The target is the transcriptional activator HlyU from Maritalea.

Target sequence: MSFFKKLFGGGDKAESGPKILGETTVEGLRIVAIEMRAGQEYQLCGRIERTHENGDMDAVQFIRADKLTSADMAEKATLAKGEQIIRERGKTLFDGGENV

Starting binder: SRARQSFLIEFPIEDGGETYDVEIWIYIDDDGTYTIKVKVRRKGDDDDDDDYYYYLRRLSLEEVIEVLERNNLRLALEVVRALQ

Folding the sequences together gives this model.
């Protein structure tokens, strides 16, 4: 079972995967803000996805130690961080970390 | 179709009055083994000369977990243990 399936549910992606706080698209890449509770706070947690025409997917899940006090703040901060990562890493984001 | 995922874990650390930003990349290579790349950067007005890197390559998932445990990287460990 792939890591993706383990973390976000089964192979045929059950609609009950992790709760998404929001999403956006930047430069053709999907940024997803993921709900990750830390007590009554939210961890800054998201993923950046690239889906190819043949259905293959690359993803980077990013997590920071920062905790946010509301889901709205977590969504906004996470999407902003995802955009920053895309701008800083560019086309090499999915090359397995060697070029980042 | 297939899915490939890597992880980026970031957190600050304090040492000697200085703040550093730590980036840990964890990704699976084509041969099914894992690589951990650690980058440490001093925060401040210095530019890019303060970067410090090391890599651990050709790791099993168990070895990734052991490295994170040995180095007390709890946030990273919680993320990686979700792979099991």
């Amino acid at each position: 079972m792939s890591f993706f399936k383990k973390l976000f549910g089964g192979g045929d992606k059950a609609e009950s995967g992790p709760k998404i706080l929001g999403e956006t698209t930047v430069e053709g890449l999907r940024i997803v803000a993921i709900e990750m509770r830390a007590g009554q706070e939210y961890q800054l947690c998201g993923r950046i996805e690239r889906t190819h025409e043949n259905g293959d997917m690359d993803a980077v899940q990013f997590i920071r130690a920062d905790k946010l006090t509301s889901a709205d703040m977590a969504e906004k901060a996470t999407l902003a961080k995802g955009e920053q990562i895309i701008r800083e890493r560019g086309k090499t984001l999915f090359d397995g970390g060697e070029n980042v | 179709s297939r899915a490939r995922q890597s992880f980026l874990i970031e957190f600050p650390i304090e040492d000697g009055g200085e703040t550093y930003d730590v980036e840990i990349w964890i990704y699976i290579d084509d041969d099914g083994t894992y690589t951990i790349k650690v980058k440490v950067r001093r925060k401040g007005d210095d530019d890019d000369d303060d970067d410090y890197y090391y890599y651990l390559r050709r790791l099993s998932l168990e070895e990734v977990i052991e490295v994170l445990e040995r180095n007390n990287l709890r946030l990273a460990l919680e993320v990686v243990r979700a792979l099991q």

All structures and binding effects described here are computed estimates that only experiments could confirm.

In the variant carrying Gln5→Thr and Glu10→Asp, both in the binder's first strand, predicted recognition of the target was intact. Thr5 still touched the target's Ala59 but gave up a contact with Phe3 and a hydrogen bond to Gln61. Asp10 kept the salt bridges to the target's Arg64 and Lys81 as the pose shifted. The starting binder remained the parent, the best design so far and the basis for the next variant.

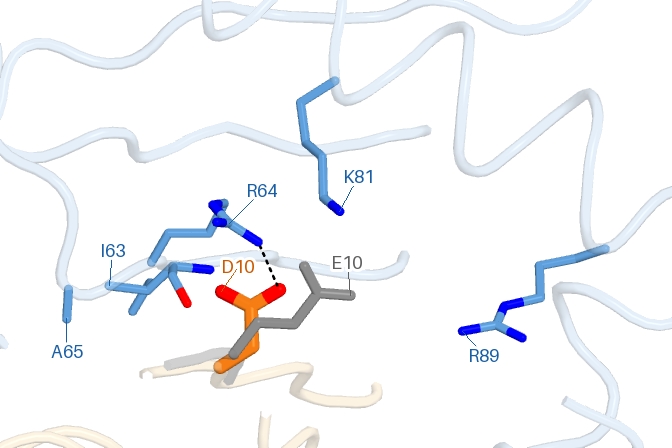
Glu10→Asp near the target's Arg64 and Lys81, with the old side chain in gray, the new one in orange and target residues in blue. These views use one predicted model apiece and draw its polar contacts as dashes; a bond that most other predictions lack is treated as absent in the text.

Leu56→Ala, in the fourth strand, made predicted binding stronger and was carried forward. Neither side chain had a steady contact with the target, but the binder's Thr35, Lys37 and Tyr55 gained contacts with the target's Gly97. The smaller residue may have helped indirectly, by letting the sheet settle against that loop.

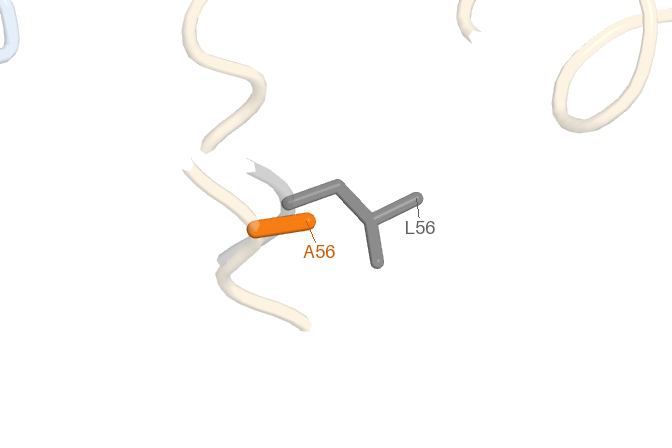
Leu56→Ala, with no target residue close enough to draw.

Leu75→Phe, in the second helix, was flagged as probably tighter than the parent and was kept. The leucine had touched only the target's Ile63, whereas the phenylalanine also reached Gln43, Arg64 and Ala65. A broad, flat ring seemed to cover this patch more fully.

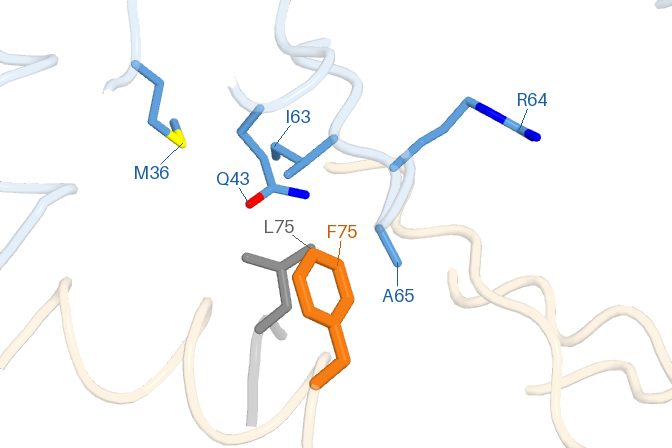
Leu75→Phe beside the target's Gln43, Ile63, Arg64 and Ala65.

Introducing Gln5→Leu and the loop mutation Asp48→Pro increased the binder's predicted affinity, and both entered the parent. Gln5 had by now only grazed the target, while Leu5 rested against its Ala59, in greasy surroundings that plausibly suited a nonpolar side chain. Position 48 had no lasting contact before or after, though proline can stiffen a loop. Either mutation could have supplied the gain.

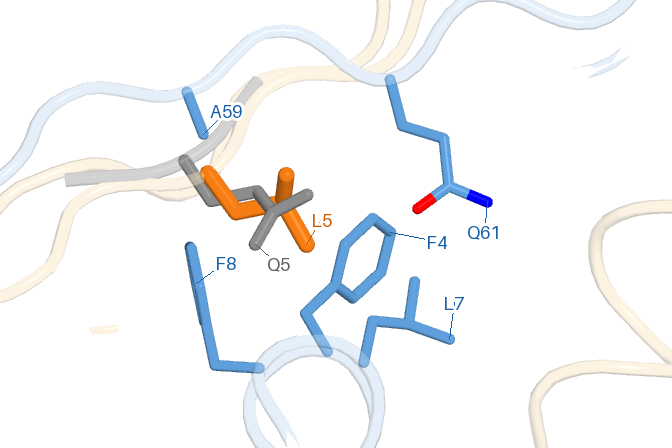
Gln5→Leu among the target's Phe4, Leu7, Phe8 and Ala59.

In the Ile28→Thr variant, modelled recognition was about the same, so the parent stayed. Neither residue at this second-strand position engaged the target steadily, which may explain why a more polar side chain was tolerated.

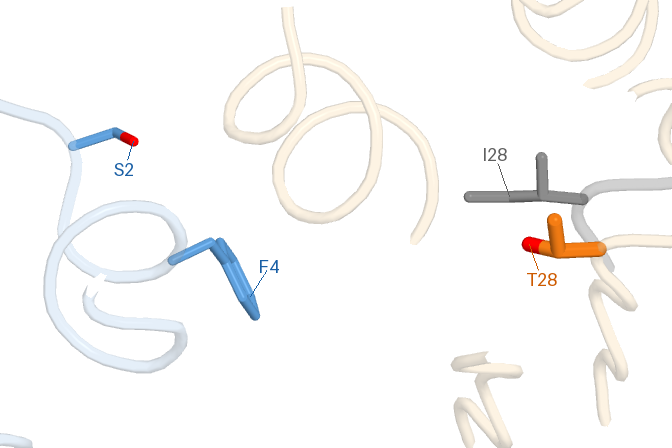
Ile28→Thr near the target's Ser2 and Phe4.

Leu8→Ile with Tyr27→Leu, in the first and second strands, weakened predicted binding, and the pair was dropped. Ile8 kept the backbone hydrogen bonds and the contacts with the target's Phe62 and Ile85, and added Val60, which the binder's Trp25 lost. Leu27 touched the target's Gly96 but no longer Gly97. The branched isoleucine may have displaced Trp25, though neither mutation was tested alone.

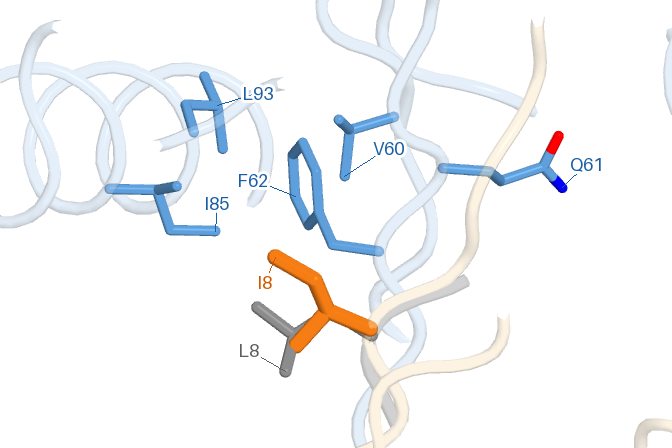
Leu8→Ile beside the target's Val60, Phe62 and Ile85.

The first-strand pair Ala3→Phe and Leu5→Met was probably indistinguishable from the parent in the predictions and was not kept. Where alanine had just brushed the target's Met57, the new ring lay against Phe8, Met57 and Ala59. Met5 held on to the target's Ala59 and added Arg47. More contact did not translate into a better design.

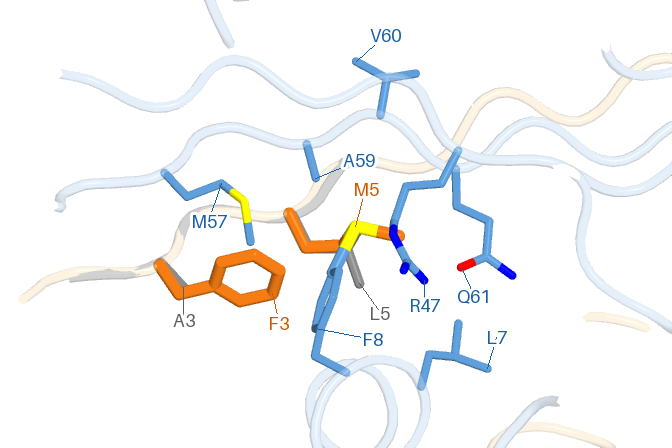
Ala3→Phe and Leu5→Met near the target's Phe8, Arg47, Met57 and Ala59.

Introducing Tyr27→Ser and Phe75→Ile sharply decreased predicted affinity, and both were discarded. Ser27 scarcely reached the target loop that tyrosine had covered at Gly96 and Gly97. Ile75 retained only the target's Ala65, letting go of Gln43, Ile63 and Arg64. The earlier benefit of Phe75 made its removal a likely contributor, although this variant could not separate the two changes.

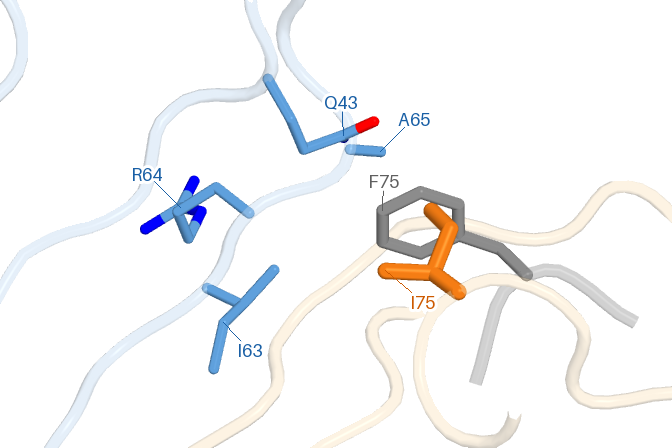
Phe75→Ile beside the target's Gln43, Ile63, Arg64 and Ala65.

With Ser1→Asn at the binder's N-terminus, predicted recognition held steady and the parent was retained. Both small polar residues leaned on the target's Gly55, so the swap changed little.

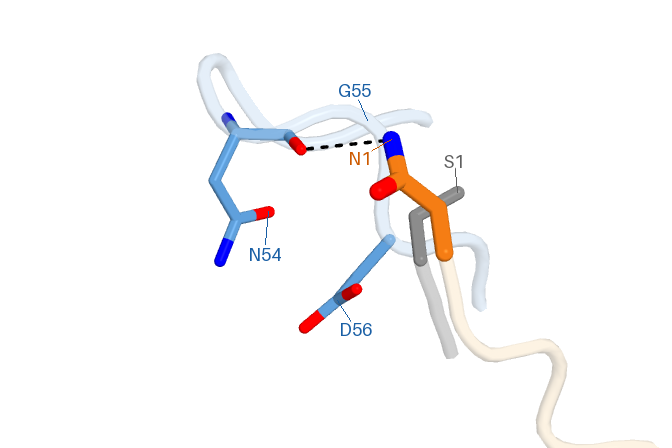
Ser1→Asn next to the target's Asn54, Gly55 and Asp56.

Val80→Tyr, in the second helix, made computed binding much weaker and was rejected. Valine had no steady target contact, while tyrosine reached the target's Phe3. That added contact did not explain the loss; the bulky ring may have disturbed the way the helix sat within the binder.

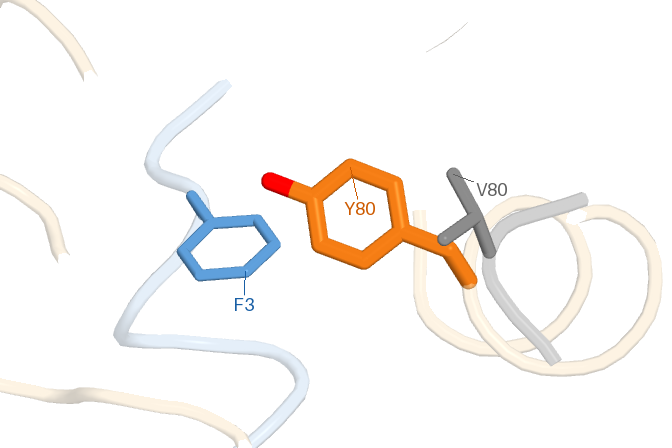
Val80→Tyr near the target's Phe3.

Phe7→Ser with Tyr27→Ser was flagged as probably on a par with the parent, which stayed in place. In the first strand, Ser7 kept the contact with the target's Gln61, added a hydrogen bond to it and touched Phe3. Ser27 lost the target's Gly96 and Gly97, while the binder's Arg4 gained a salt bridge to the target's Asp58. Tyr27 was thus dispensable in this setting, which pointed further toward Phe75→Ile as the cause of the earlier drop.

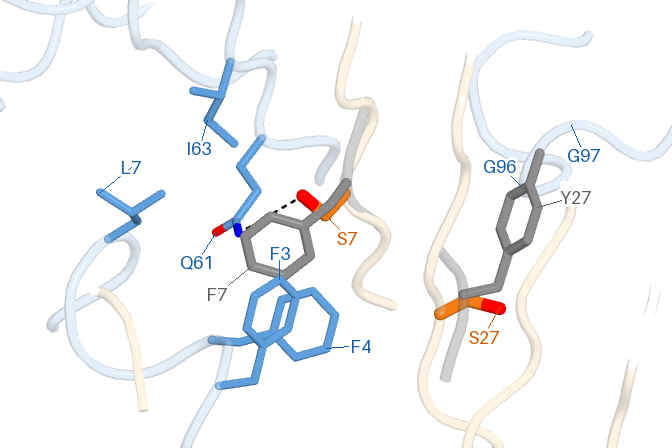
Phe7→Ser and Tyr27→Ser near the target's Phe3, Gln61, Gly96 and Gly97.

Introducing Ser6→Arg into the first strand raised predicted affinity, and this variant became the parent. Serine had offered only backbone hydrogen bonds to the target's Ala59 and Gln61. Arginine kept those and stretched to the target's C-terminal loop, forming a hydrogen bond to the Gly96 backbone and a salt bridge with Glu98. The binder's Arg4 also picked up the target's Asp58 and the backbone of Phe94. A long, positive side chain appeared well matched to this acidic region.

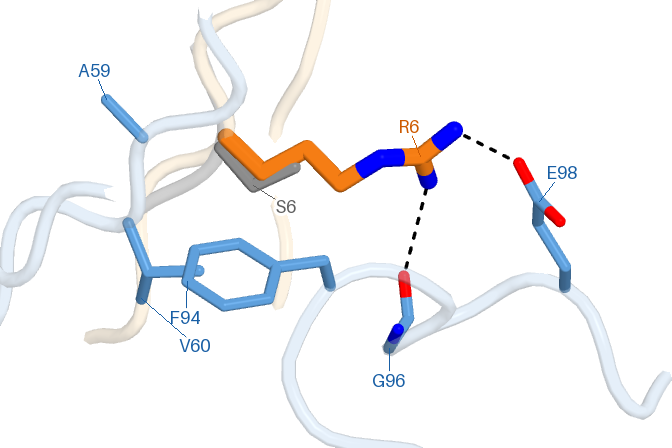
Ser6→Arg with the target's Ala59, Phe94, Gly96 and Glu98.

In the variant combining Arg6→Val and Phe7→Tyr, predicted recognition was far poorer, and it went no further. The binder could not be placed reliably on the target, so its contacts could not be read. Valine could not have supplied the salt bridge to the target's Glu98, but the added hydroxyl at position 7, where phenylalanine had touched the target's Phe4 and Gln61, might also have mattered.

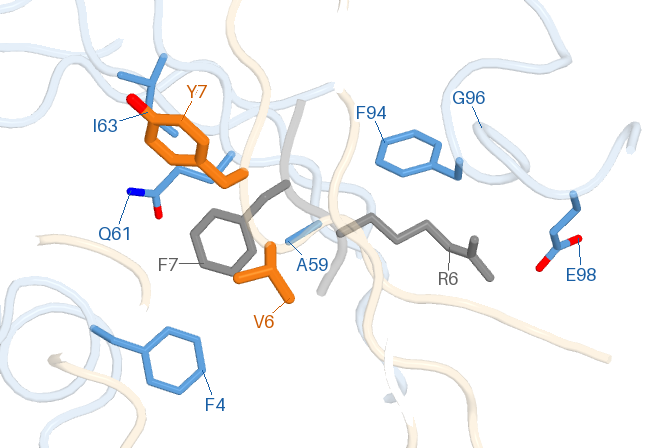
Arg6→Val and Phe7→Tyr laid onto the parent's pose, near the target's Phe4, Gln61 and Glu98.

Leu8→Met made no real difference to predicted binding and was left out. The backbone hydrogen bonds to the target's Gln61 and Ile63 persisted, while the side chain traded Phe62 for Ile85. One flexible hydrophobic residue could apparently stand in for another here.

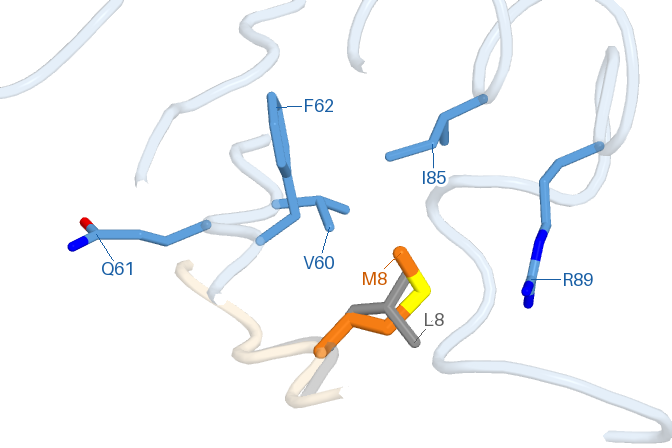
Leu8→Met beside the target's Phe62 and Ile85.

Arg6→Met was flagged as probably far looser than the parent, so arginine stayed. Methionine preserved the backbone pairing and lay against the target's Val60, Phe94 and Gly96, but lost the hydrogen bond to Gly96 and the salt bridge to Glu98. Since the two side chains are both long, this single mutation suggested that the charged, hydrogen-bonding tip mattered more than reach alone.

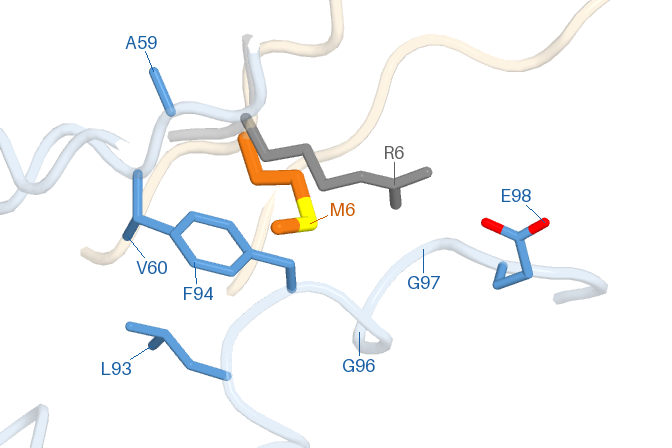
Arg6→Met with the target's Val60, Phe94, Gly96 and Glu98.

Introducing Leu5→Ser and Glu23→Asp greatly reduced predicted affinity, and neither was kept. In the current parent, Leu5 nestled among the target's Phe4, Leu7, Phe8 and Ala59, of which serine touched only Phe8. Asp23, in the second strand, maintained the salt bridge to the target's Arg89. The vacated hydrophobic patch was the likelier cause, though the mutations were not separated.

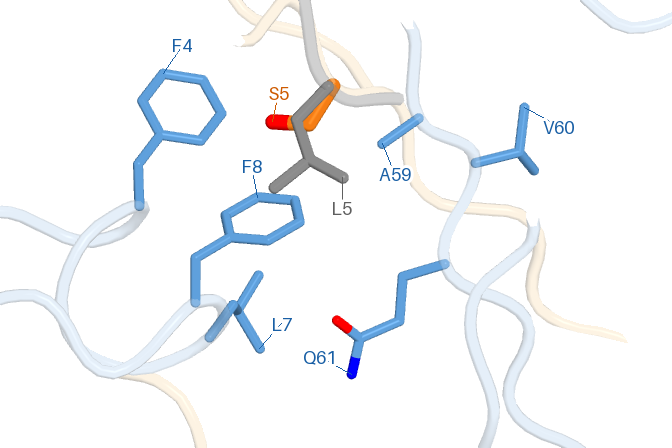
Leu5→Ser among the target's Phe4, Leu7, Phe8 and Ala59.

In the Ala82→Asn variant, computed recognition was essentially unchanged, as was the choice of parent. This second-helix alanine had only skimmed the target's Met36, and asparagine made no steady contact, so there was probably little to lose.

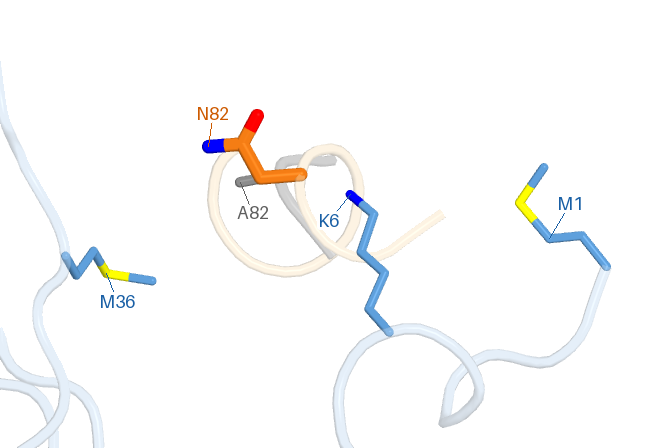
Ala82→Asn near the target's Met1, Lys6 and Met36.

Leu5→Trp made predicted binding much weaker and was set aside. Tryptophan touched the target's Phe8, Arg47 and Ala59 but not Phe4 or Leu7, and the binder's Arg6 lost its hold on the target's Gly96 and Glu98. The large ring may have fitted the patch poorly and unsettled its neighbor in the strand.

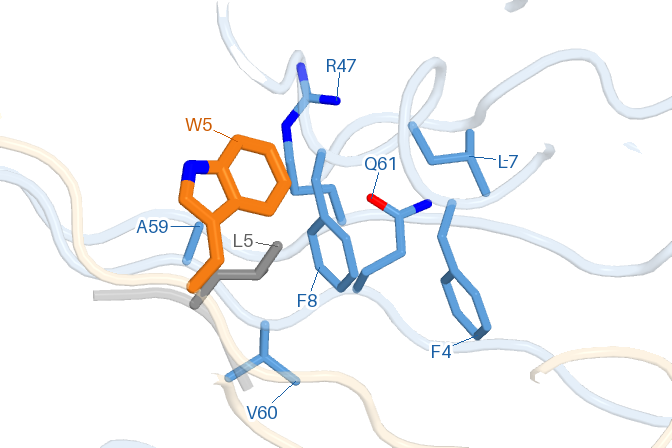
Leu5→Trp among the target's Phe4, Leu7, Phe8, Arg47 and Ala59.

Arg74→Asp, in the second helix, was flagged as probably equivalent to the parent and was not adopted. Neither residue contacted the target steadily, which likely explained why even a charge reversal passed with little effect.

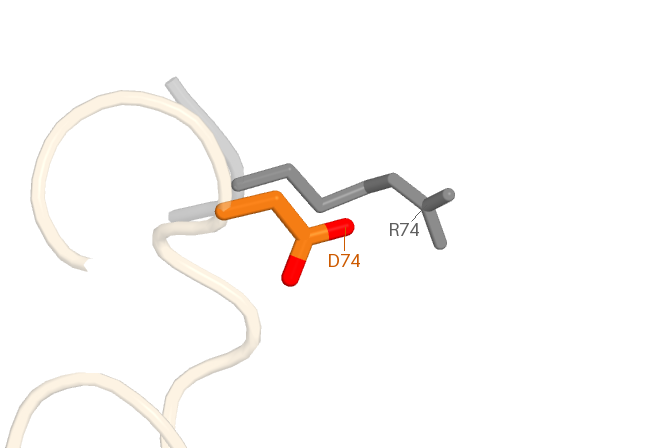
Arg74→Asp, with no target residue within drawing range.

The best design overall carried Gln5→Leu, Ser6→Arg, Asp48→Pro, Leu56→Ala and Leu75→Phe. It had a confidently modelled interface and was predicted to bind far better than the starting binder.

Final binder: SRARLRFLIEFPIEDGGETYDVEIWIYIDDDGTYTIKVKVRRKGDDDPDDDYYYYARRLSLEEVIEVLERNNLRFALEVVRALQ

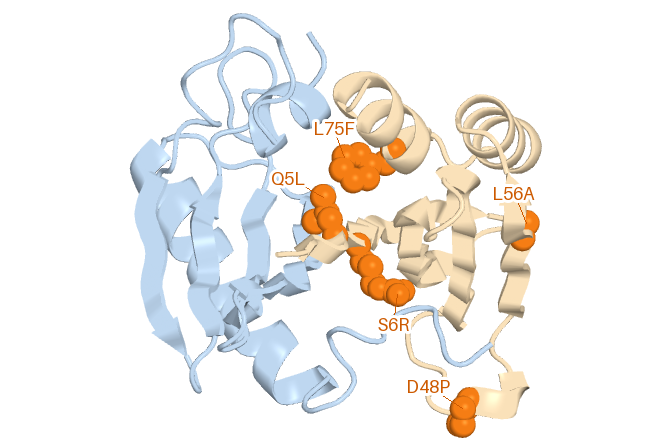
The whole final complex, with the target in pale blue, the binder in pale orange and the mutated side chains as orange spheres.

For this target, the predictions favor a binder whose first strand pairs with the target's strand, through backbone hydrogen bonds from binder positions 2, 4, 6, 8 and 10 to the stretch from Asp56 to Ala65. Along that strand, they favor a medium-sized hydrophobic residue at position 5 for the target's Phe4, Leu7, Phe8 and Ala59, arginine at 6 for Glu98, and leucine or methionine at 8. Phenylalanine at 75 best covered the patch around the target's Ile63. Charge pairing completed the modelled interface, with the binder's Arg4 facing the target's Asp58 and Asp95, and acidic residues at 10 and 23 facing Arg64 and Arg89.

The predictions argue against tryptophan at binder position 5, methionine in place of Arg6, and tyrosine at 80. Serine at 5, valine at 6 and isoleucine at 8 or 75 also look risky, though each appeared only alongside another mutation. Extra contacts alone did not guarantee stronger predicted binding, while trimming the binder's Leu56 to alanine helped with no direct contact at all.